The target was a type II toxin-antitoxin system mRNA interferase toxin of the RelE/StbE family, from Nitrososphaerota.

Target sequence: MEKYRIQVARRFEKDFRTLDWEMKRRADSIIRRLEAEPFIGKPLRGELKGKRSLRIGNYRIIYVIDEKNRIITLLTIRPRRTAYR

Starting nanobody, numbered sequentially: QVQLVESGGGLVQAGGSLRLACIASGRTSGVVAMAWFRQAPGKEREFVAAILWLLGAPYYGESVKGRFTISRDNAKNTVYLQMNRLKPEDTAVYFCAALTEGASVKSGSLVGTFWGQGTQVTVSS

Computed backbone of the complex, before any changes:
């Protein structure tokens, strides 16, 4: 059972730094799950086809999976869409 | 089961620096963060700093923020605590800890925490 390797895009690093410590801890923990369970996020459609979304409280992580090389790239972590948007 | 070995403690003058290291070995599944705690004689064990297991974000106790830096070298499976501008009040036994999902440094719940044996840091006036 080979684990996937996690890569982090610059946008994700930037987004992640702005989170408070408890949200950072929760994100770190759920991202570690992706190493063994890369497909637990919901697949996205339309312009985001090929990407997946994983919910954490009021945030979501957008990521892509390279199955051939067993790499997950974390693209961004941002607030879930609000009623105003 | 994870095993932790600390090093780097010693005697240092006030204003000086020390760097502690903690080498983690064994099974790390379930570990969510590595941390340093300290205990001075007659006092409760106090949180010093933590670093998240995967992405490496640090978190600091109020009394050490700005003076101490926690870091990690994944290739060596080692966590460091760089302690600068040391004060006599920093004198304590410093413990490396591996935190699991049930542990919370904010609530003080340390259930499921694995501990090293500790290393003495003594800061003279």
């Amino acid at each position: 059972m080979e684990k996937y390797r996690i890569q982090v895009a610059r946008r994700f690093e930037k987004d992640f730094r702005t989170l408070d410590w408890e949200m950072k801890r929760r994100a770190d923990s759920i991202i570690r799950r992706l190493e063994a369970e890369p497909f637990i996020g919901k697949p996205l459609r339309g312009e985001l086809k090929g990407k997946r979304s994983l919910r954490i409280g009021n945030y979501r992580i957008i990521y892509v999976i390279d199955e051939k090389n067993r790499i997950i790239t974390l693209l961004t972590i941002r607030p879930r869409r609000t009623a105003y948007r | 089961q994870v095993q932790l070995v600390e090093s780097g403690g010693g005697l240092v003058q006030a204003g000086g620096s020390l760097r502690l290291a903690c080498i983690a070995s064994g099974r790390t599944s379930g570990v969510v963060a590595m941390a340093w705690f300290r205990q001075a004689p007659g006092k409760e064990r106090e949180f010093v700093a933590a670093i998240l297991w995967l992405l490496g974000a640090p978190y600091y106790g109020e009394s050490v923020k700005g003076r101490f830096t926690i870091s990690r070298d994944n290739a060596k499976n080692t966590v460091y605590l760089q302690m600068n501008r040391l004060k006599p009040e920093d004198t304590a036994v410093y413990f490396c800890a591996a935190l699991t999902e049930g542990a919370s440094v904010k609530s003080g719940s340390l259930v499921g925490t694995f501990w090293g044996q500790g290393t003495q840091v003594t800061v003279s006036s």

Every structure and effect described here was computed rather than measured.

According to the prediction, p.Trp53Gln made the binder worse at holding the target. In CDR2, Trp53 had packed against the target's Arg32, which glutamine only grazed, and the binder's Leu55 also lost the target's Phe12. A broad aromatic face probably suited the arginine better. The starting design remained the current lead.

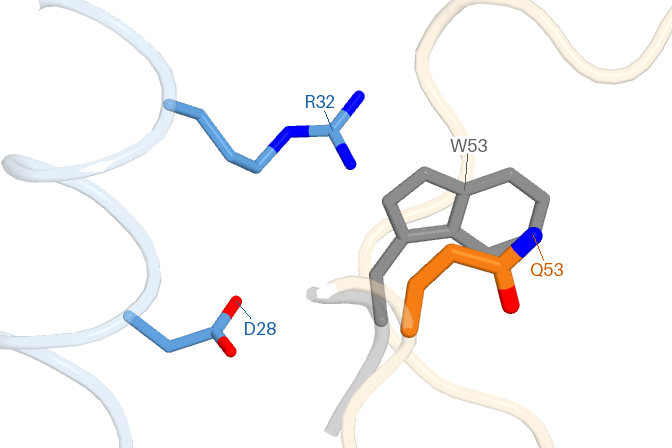
p.Trp53Gln beside target Asp28 and Arg32, with the old side chain gray, the new orange and target residues blue. Dashes in these pictures mark polar contacts in a single prediction; the text goes by what most predictions agree on, which may be fewer bonds.

The next step, p.Leu52Thr in CDR2, greatly improved predicted binding. Leucine had lain against the target's helical residues Trp21, Lys24, Arg25 and Asp28. Threonine gave up Lys24 but added a hydrogen bond to Asp28, as did the backbone of the binder's Trp53. The binder's Ala33 and Ala57 gained packing, though Leu55 lost some. A small hydroxyl-bearing side chain apparently fitted beside the carboxylate, and this variant became the current lead.

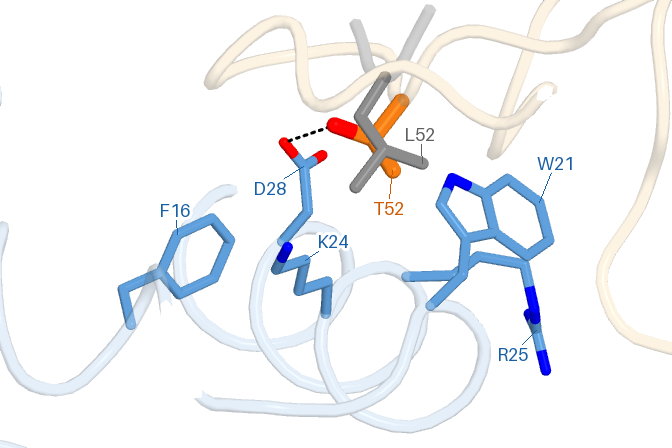
p.Leu52Thr with target Phe16, Trp21, Lys24, Arg25 and Asp28.

Once p.Thr28Gln/p.Val32Trp/p.Thr52Tyr/p.Tyr59Glu was introduced, the nanobody became a much weaker binder in the model. In CDR1, Gln28 lost a backbone hydrogen bond to the target's Arg32, while Trp32 spread over the target's Trp21 and its neighbours. In CDR2, Tyr52 lost the bond to target Asp28, and Glu59 traded packing on target Trp21 for a salt bridge with Lys24. The pose shifted, perhaps to accommodate the large rings.

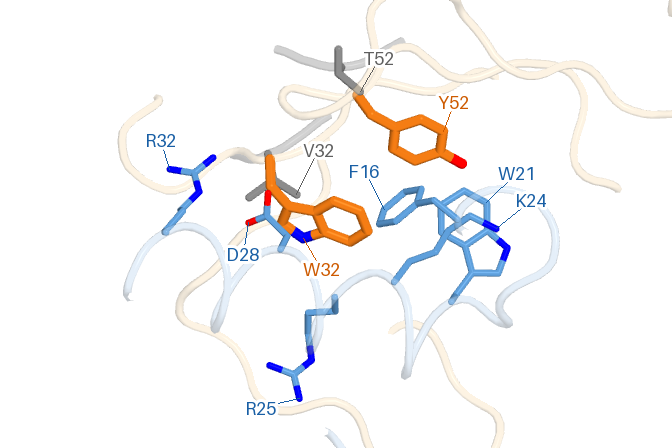
p.Thr52Tyr/p.Val32Trp with target Trp21, Arg25 and Asp28, the old binder laid onto the new pose.

The predicted affinity conferred by p.Thr28Asn/p.Leu54Tyr/p.Ala57Phe/p.Pro58Phe trailed far behind that of the current lead. Asn28 lost the backbone bond to the target's Arg32. In CDR2, Tyr54 added target Ile6 and a hydrogen bond to Glu35, Phe57 exchanged target Lys24 for Glu13, and Phe58 found no stable partner. The binder's Thr52 also slipped off the target's Arg25, suggesting that peripheral gains came at the centre's expense.

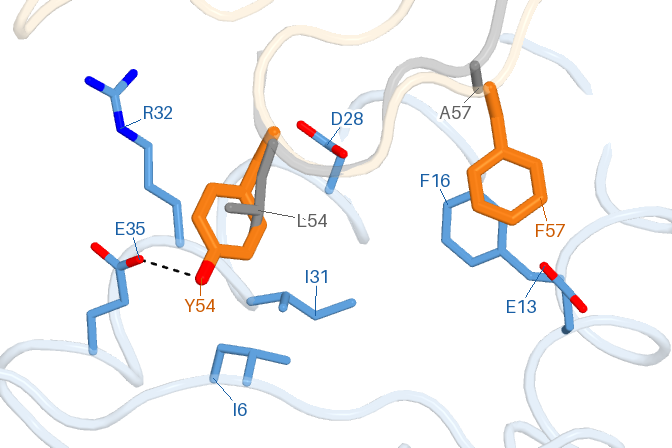
p.Leu54Tyr/p.Ala57Phe with target Glu13, Phe16, Ile31, Arg32 and Glu35.

The CDR2 substitution p.Leu55Phe left the binder predicted to hold the target about as well as before. Leucine had packed on the target's Phe16, whereas the ring also reached Val8, Phe12, Asp28 and Ile31. This largely hydrophobic patch accepted phenylalanine without rewarding it, so the substitution was not retained at this step.

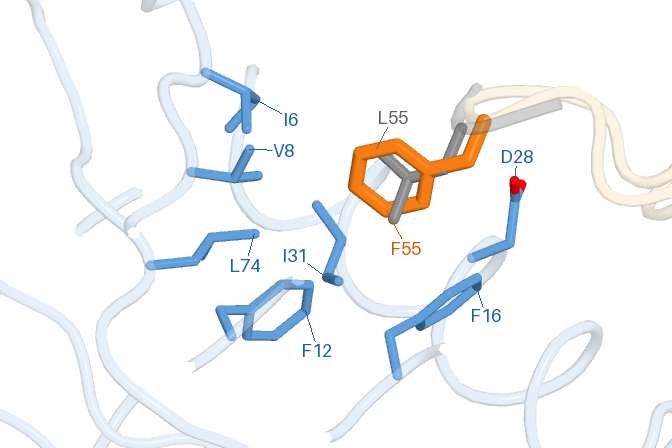
p.Leu55Phe with target Val8, Phe12, Phe16, Asp28 and Ile31.

For p.Val31Thr/p.Val32Thr/p.Leu55Phe/p.Tyr59Phe, the computed result was improved binding. In CDR1, Thr31 kept the backbone bond to the target's Arg32, while Thr32 added a hydrogen bond to target Arg25 and packing on Ser29. Phe55 again covered the hydrophobic patch, and Phe59 stayed on the target's Trp21. In CDR3, Thr100 and Ala103 gained backbone bonds to that same Arg25. Since Phe55 alone had been neutral, the polar network around the arginine was a plausible, though untested, explanation. All four substitutions entered the current lead.

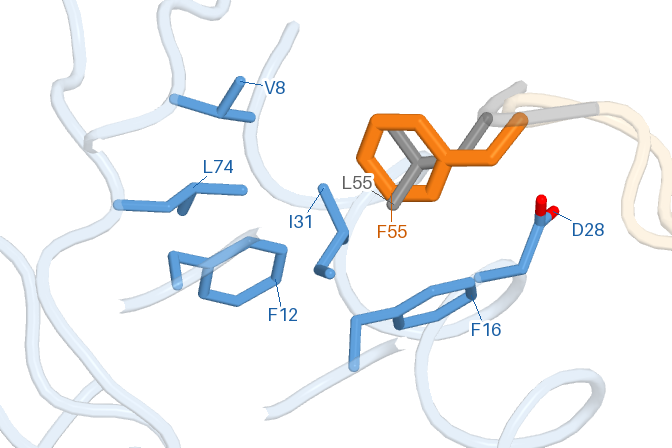
p.Leu55Phe with target Val8, Phe12, Phe16, Asp28, Ile31 and Leu74.

With p.Ala33Leu/p.Phe55Val/p.Ala57Leu/p.Ser104Thr, the nanobody became a far weaker predicted binder. No reliable pose emerged, so only the former contacts offered clues. Ala33 in CDR1 had sat against the target's Trp21 and Arg25, and Ala57 against Phe16 and Lys24, where leucines may have been too large. Valine offered less surface than Phe55, and Ser104 in CDR3 had hydrogen-bonded to target Glu22.

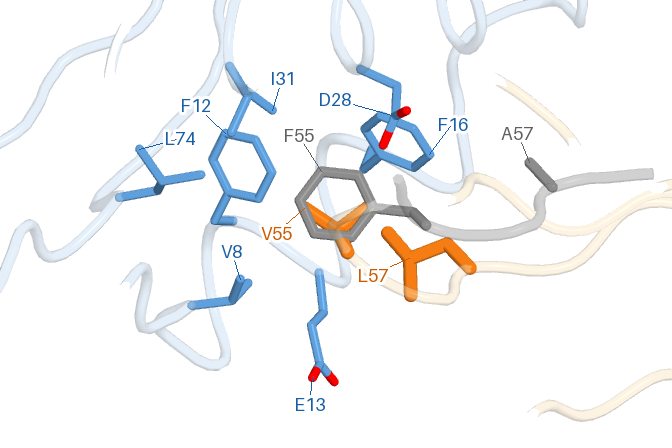
p.Phe55Val/p.Ala57Leu with target Val8, Phe12, Glu13, Phe16 and Ile31.

The affinity expected from p.Ser29Ala/p.Thr52Asp/p.Phe59Tyr/p.Leu99Tyr fell far short of the current lead's. The complex could not be modelled with confidence. The binder's Ser29 (CDR1) and Leu99 (CDR3) had made little or no contact, and Tyr59 had been tolerated earlier. Aspartate at 52, however, would have faced the target's Asp28, possibly replacing a hydrogen bond with repulsion.

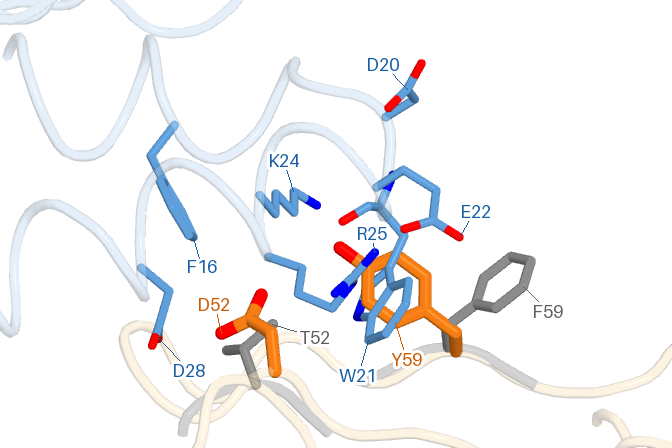
p.Thr52Asp/p.Phe59Tyr with target Trp21, Lys24, Arg25 and Asp28, the variant laid onto the earlier pose.

According to the model, p.Thr28Ile/p.Ala57Ser/p.Pro58Tyr made the binder better at holding the target. Ile28 gave up hydrogen bonds to the target's Arg32. Ser57 kept target Lys24 and a backbone bond to Trp21 but left Phe16, while Tyr58, like proline, only brushed Trp21. The binder's Trp53 lost its backbone bond to target Asp28, and Phe55 lost target Phe12. These contacts did not explain the gain, but the variant became the current lead.

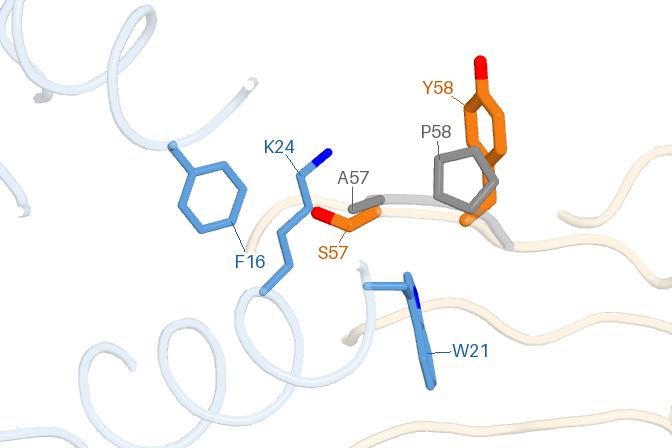
p.Ala57Ser/p.Pro58Tyr with target Phe16, Trp21 and Lys24.

The outcome of p.Thr52Gly/p.Leu99Tyr/p.Ser104Gly was much poorer predicted binding. No dependable pose was found. The glycines removed hydroxyls that had bonded to the target's Asp28 and Glu22, and may have loosened both loops. Tyrosine also added bulk where Leu99 had just reached target Trp21 and Arg25.

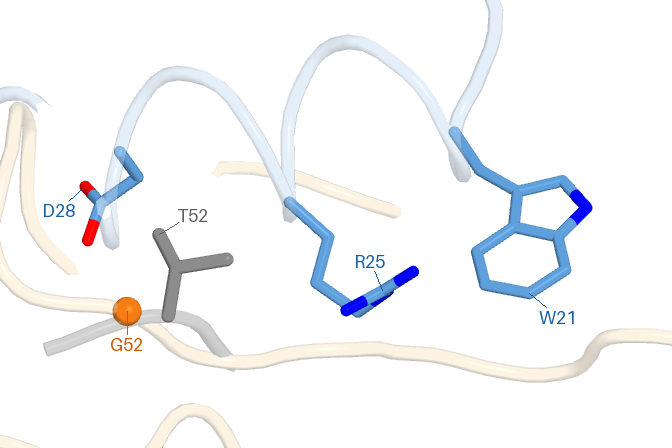
p.Thr52Gly with target Trp21, Arg25 and Asp28.

Once p.Ser29Arg/p.Thr32Leu/p.Leu99Gly was in place, the modelled binder was much weaker. Arg29 formed a salt bridge with the target's Glu35 but approached the like-charged Lys3, and Gly99 made no lasting contact. Leu32 preserved packing but could not hydrogen-bond to the target's Arg25. The binder's Thr100 lost its backbone bond to that arginine too, as did Ser57 to target Trp21, consistent with the polar network mattering.

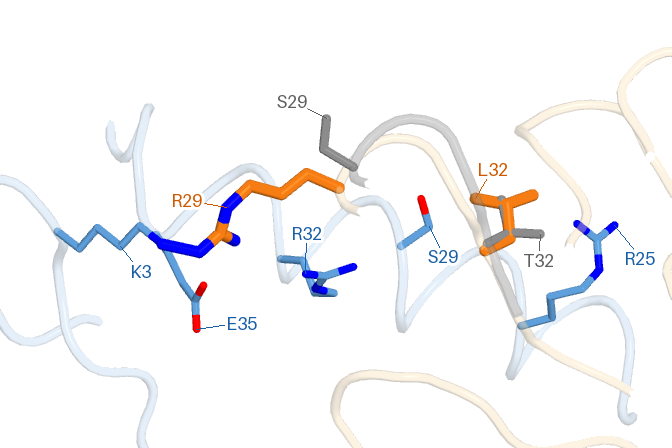
p.Thr32Leu/p.Ser29Arg with target Lys3, Arg25, Ser29, Arg32 and Glu35.

The computed affinity of p.Leu54Phe/p.Phe59Ile/p.Ala103Met lay far below that of the current lead. Phe54 extended leucine's packing on the target's Ile31 and Arg32 to Ile6 and Glu35. Ile59 still met target Trp21, and Met103 kept the backbone bond to Arg25. The contacts left the decline unexplained, although isoleucine may have matched the tryptophan less well than a ring.

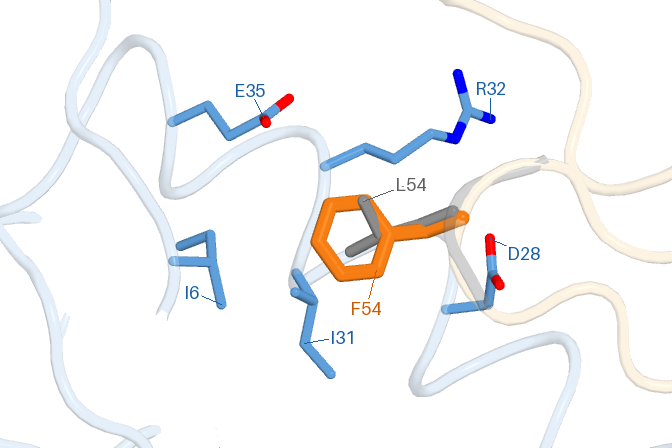
p.Leu54Phe with target Ile6, Asp28, Ile31, Arg32 and Glu35.

By prediction, p.Ala50Ser/p.Thr52Pro/p.Leu99Tyr made the binder far worse at holding the target. Its placement was uncertain. Serine added polarity where Ala50 in CDR2 had touched the target's Trp21, and proline lacked the hydroxyl for target Asp28. Because every Tyr99 variant also replaced Thr52, their effects could not be separated.

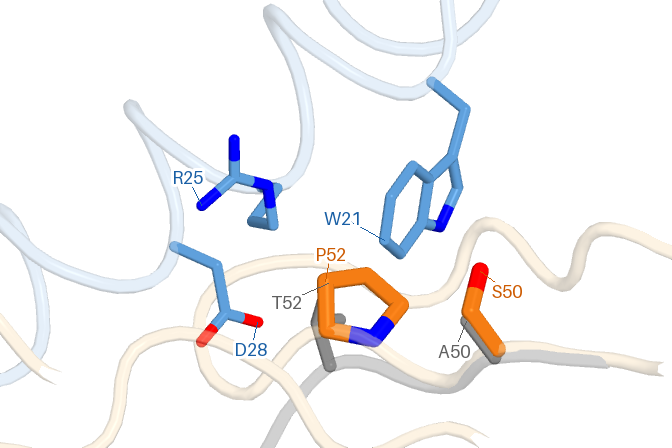
p.Thr52Pro/p.Ala50Ser with target Trp21, Arg25 and Asp28, the variant laid onto the earlier pose.

With p.Ser29Lys, predicted binding was essentially unaffected. Serine had only skimmed the target's Arg32, and lysine came near the target's Lys3 without evident penalty, perhaps because this edge of CDR1 was exposed to solvent. Serine was kept.

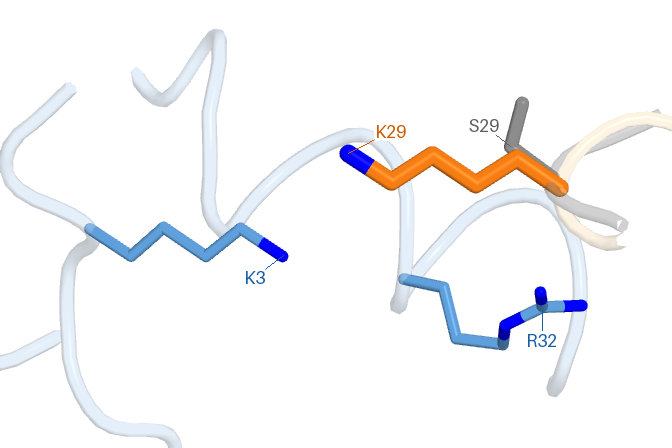
p.Ser29Lys with target Lys3 and Arg32.

After p.Lys106Ser in CDR3, the nanobody was predicted to be neither a tighter nor a weaker binder. A glancing contact with the target's Glu22 became a backbone hydrogen bond, but a positive charge near that acid was removed. The effects may have cancelled, and lysine stayed.

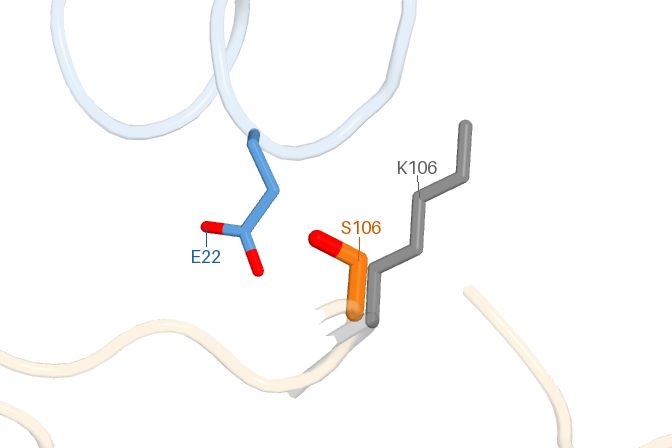
p.Lys106Ser with target Glu22.

The predicted affinity conferred by p.Trp53Asp/p.Phe55Met/p.Ser104Asn trailed the current lead's by a wide margin. Asp53 gained a salt bridge with the target's Arg32 and a backbone bond to Asp28. However, Met55 packed only on target Phe16, and Asn104 touched Glu22 without hydrogen-bonding. The new charge pair apparently could not offset the loss of rings and hydroxyl.

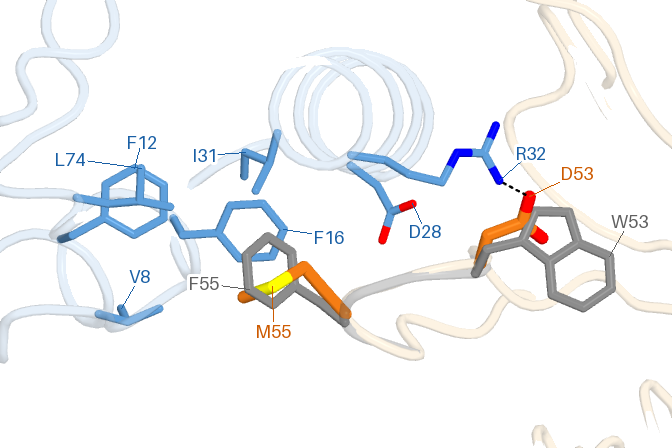
p.Phe55Met/p.Trp53Asp with target Val8, Phe16, Asp28, Ile31 and Arg32.

For p.Gly56Pro/p.Ser57Asp/p.Tyr58Leu, the model indicated much poorer binding. It gave no trustworthy pose. In CDR2, Gly56 and Tyr58 had scarcely met the target, while Ser57 had engaged its Trp21 and Lys24. Proline may have distorted the loop, or aspartate may have been costly to bury.

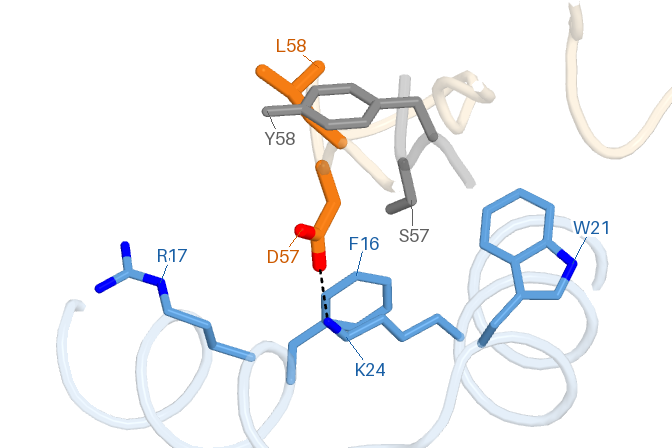
p.Ser57Asp/p.Tyr58Leu with target Phe16, Arg17, Trp21 and Lys24.

Once p.Leu54Trp/p.Gly56Arg/p.Ser104Thr/p.Val105Leu was introduced, the binder was expected to be far weaker. Trp54 reached the target's Ile6 but left Arg32, and Arg56 found no consistent partner. In CDR3, Thr104 and Leu105 both lost hydrogen bonds to target Glu22, although Leu105 packed on Trp21. Added bulk again seemed a poor exchange for polar anchoring.

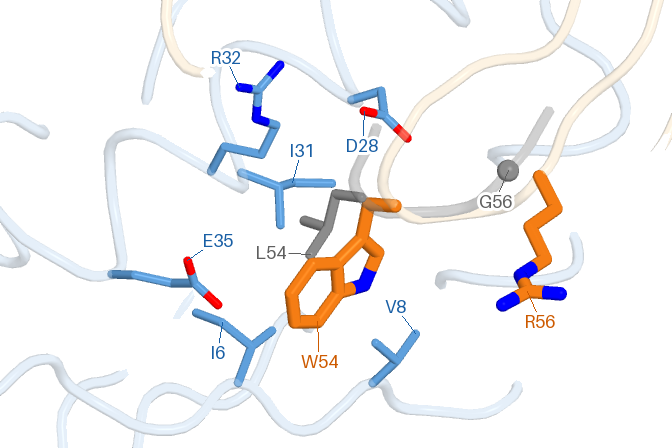
p.Leu54Trp/p.Gly56Arg with target Ile6, Asp28, Ile31, Arg32 and Glu35.

The best design overall therefore carried p.Thr28Ile/p.Val31Thr/p.Val32Thr/p.Leu52Thr/p.Leu55Phe/p.Ala57Ser/p.Pro58Tyr/p.Tyr59Phe. Its interface was modelled with confidence, and it was predicted to bind far better than the starting nanobody.

Final sequence: QVQLVESGGGLVQAGGSLRLACIASGRISGTTAMAWFRQAPGKEREFVAAITWLFGSYFYGESVKGRFTISRDNAKNTVYLQMNRLKPEDTAVYFCAALTEGASVKSGSLVGTFWGQGTQVTVSS

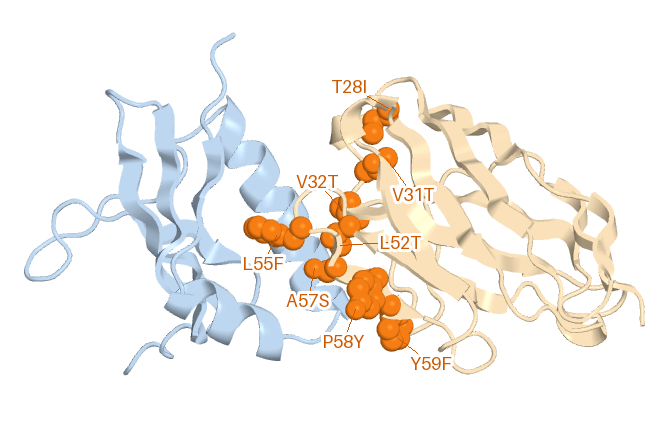
The final complex, with the target pale blue, the binder pale orange and side chains that differ from the start as orange spheres.

The predictions favored small hydroxyl-bearing side chains against the target's charged helical face. The clearest case, isolated by a single substitution, was the binder's Thr52 opposite target Asp28. Less direct evidence supported Thr32 opposite target Arg25 and Ser104 opposite target Glu22, both reinforced by CDR3 backbone bonds. Around the target's Trp21, the favored binder had small residues at 33, 50 and 57 and an aromatic ring at 59. Trp53 and Leu54 covered the target's Arg32, while leucine or phenylalanine at 55 served the hydrophobic patch around target Phe16.

The predictions disfavored glutamine at binder position 53. They also went against variants with bulk, negative charge, glycine or proline at 52, large hydrophobic residues at 32, 33 or 57, rings at 54, or replacements for Gly56, although all of these were tried only in combination. Extra packing or a peripheral salt bridge gave no predicted benefit in variants that lost the central hydrogen bonds.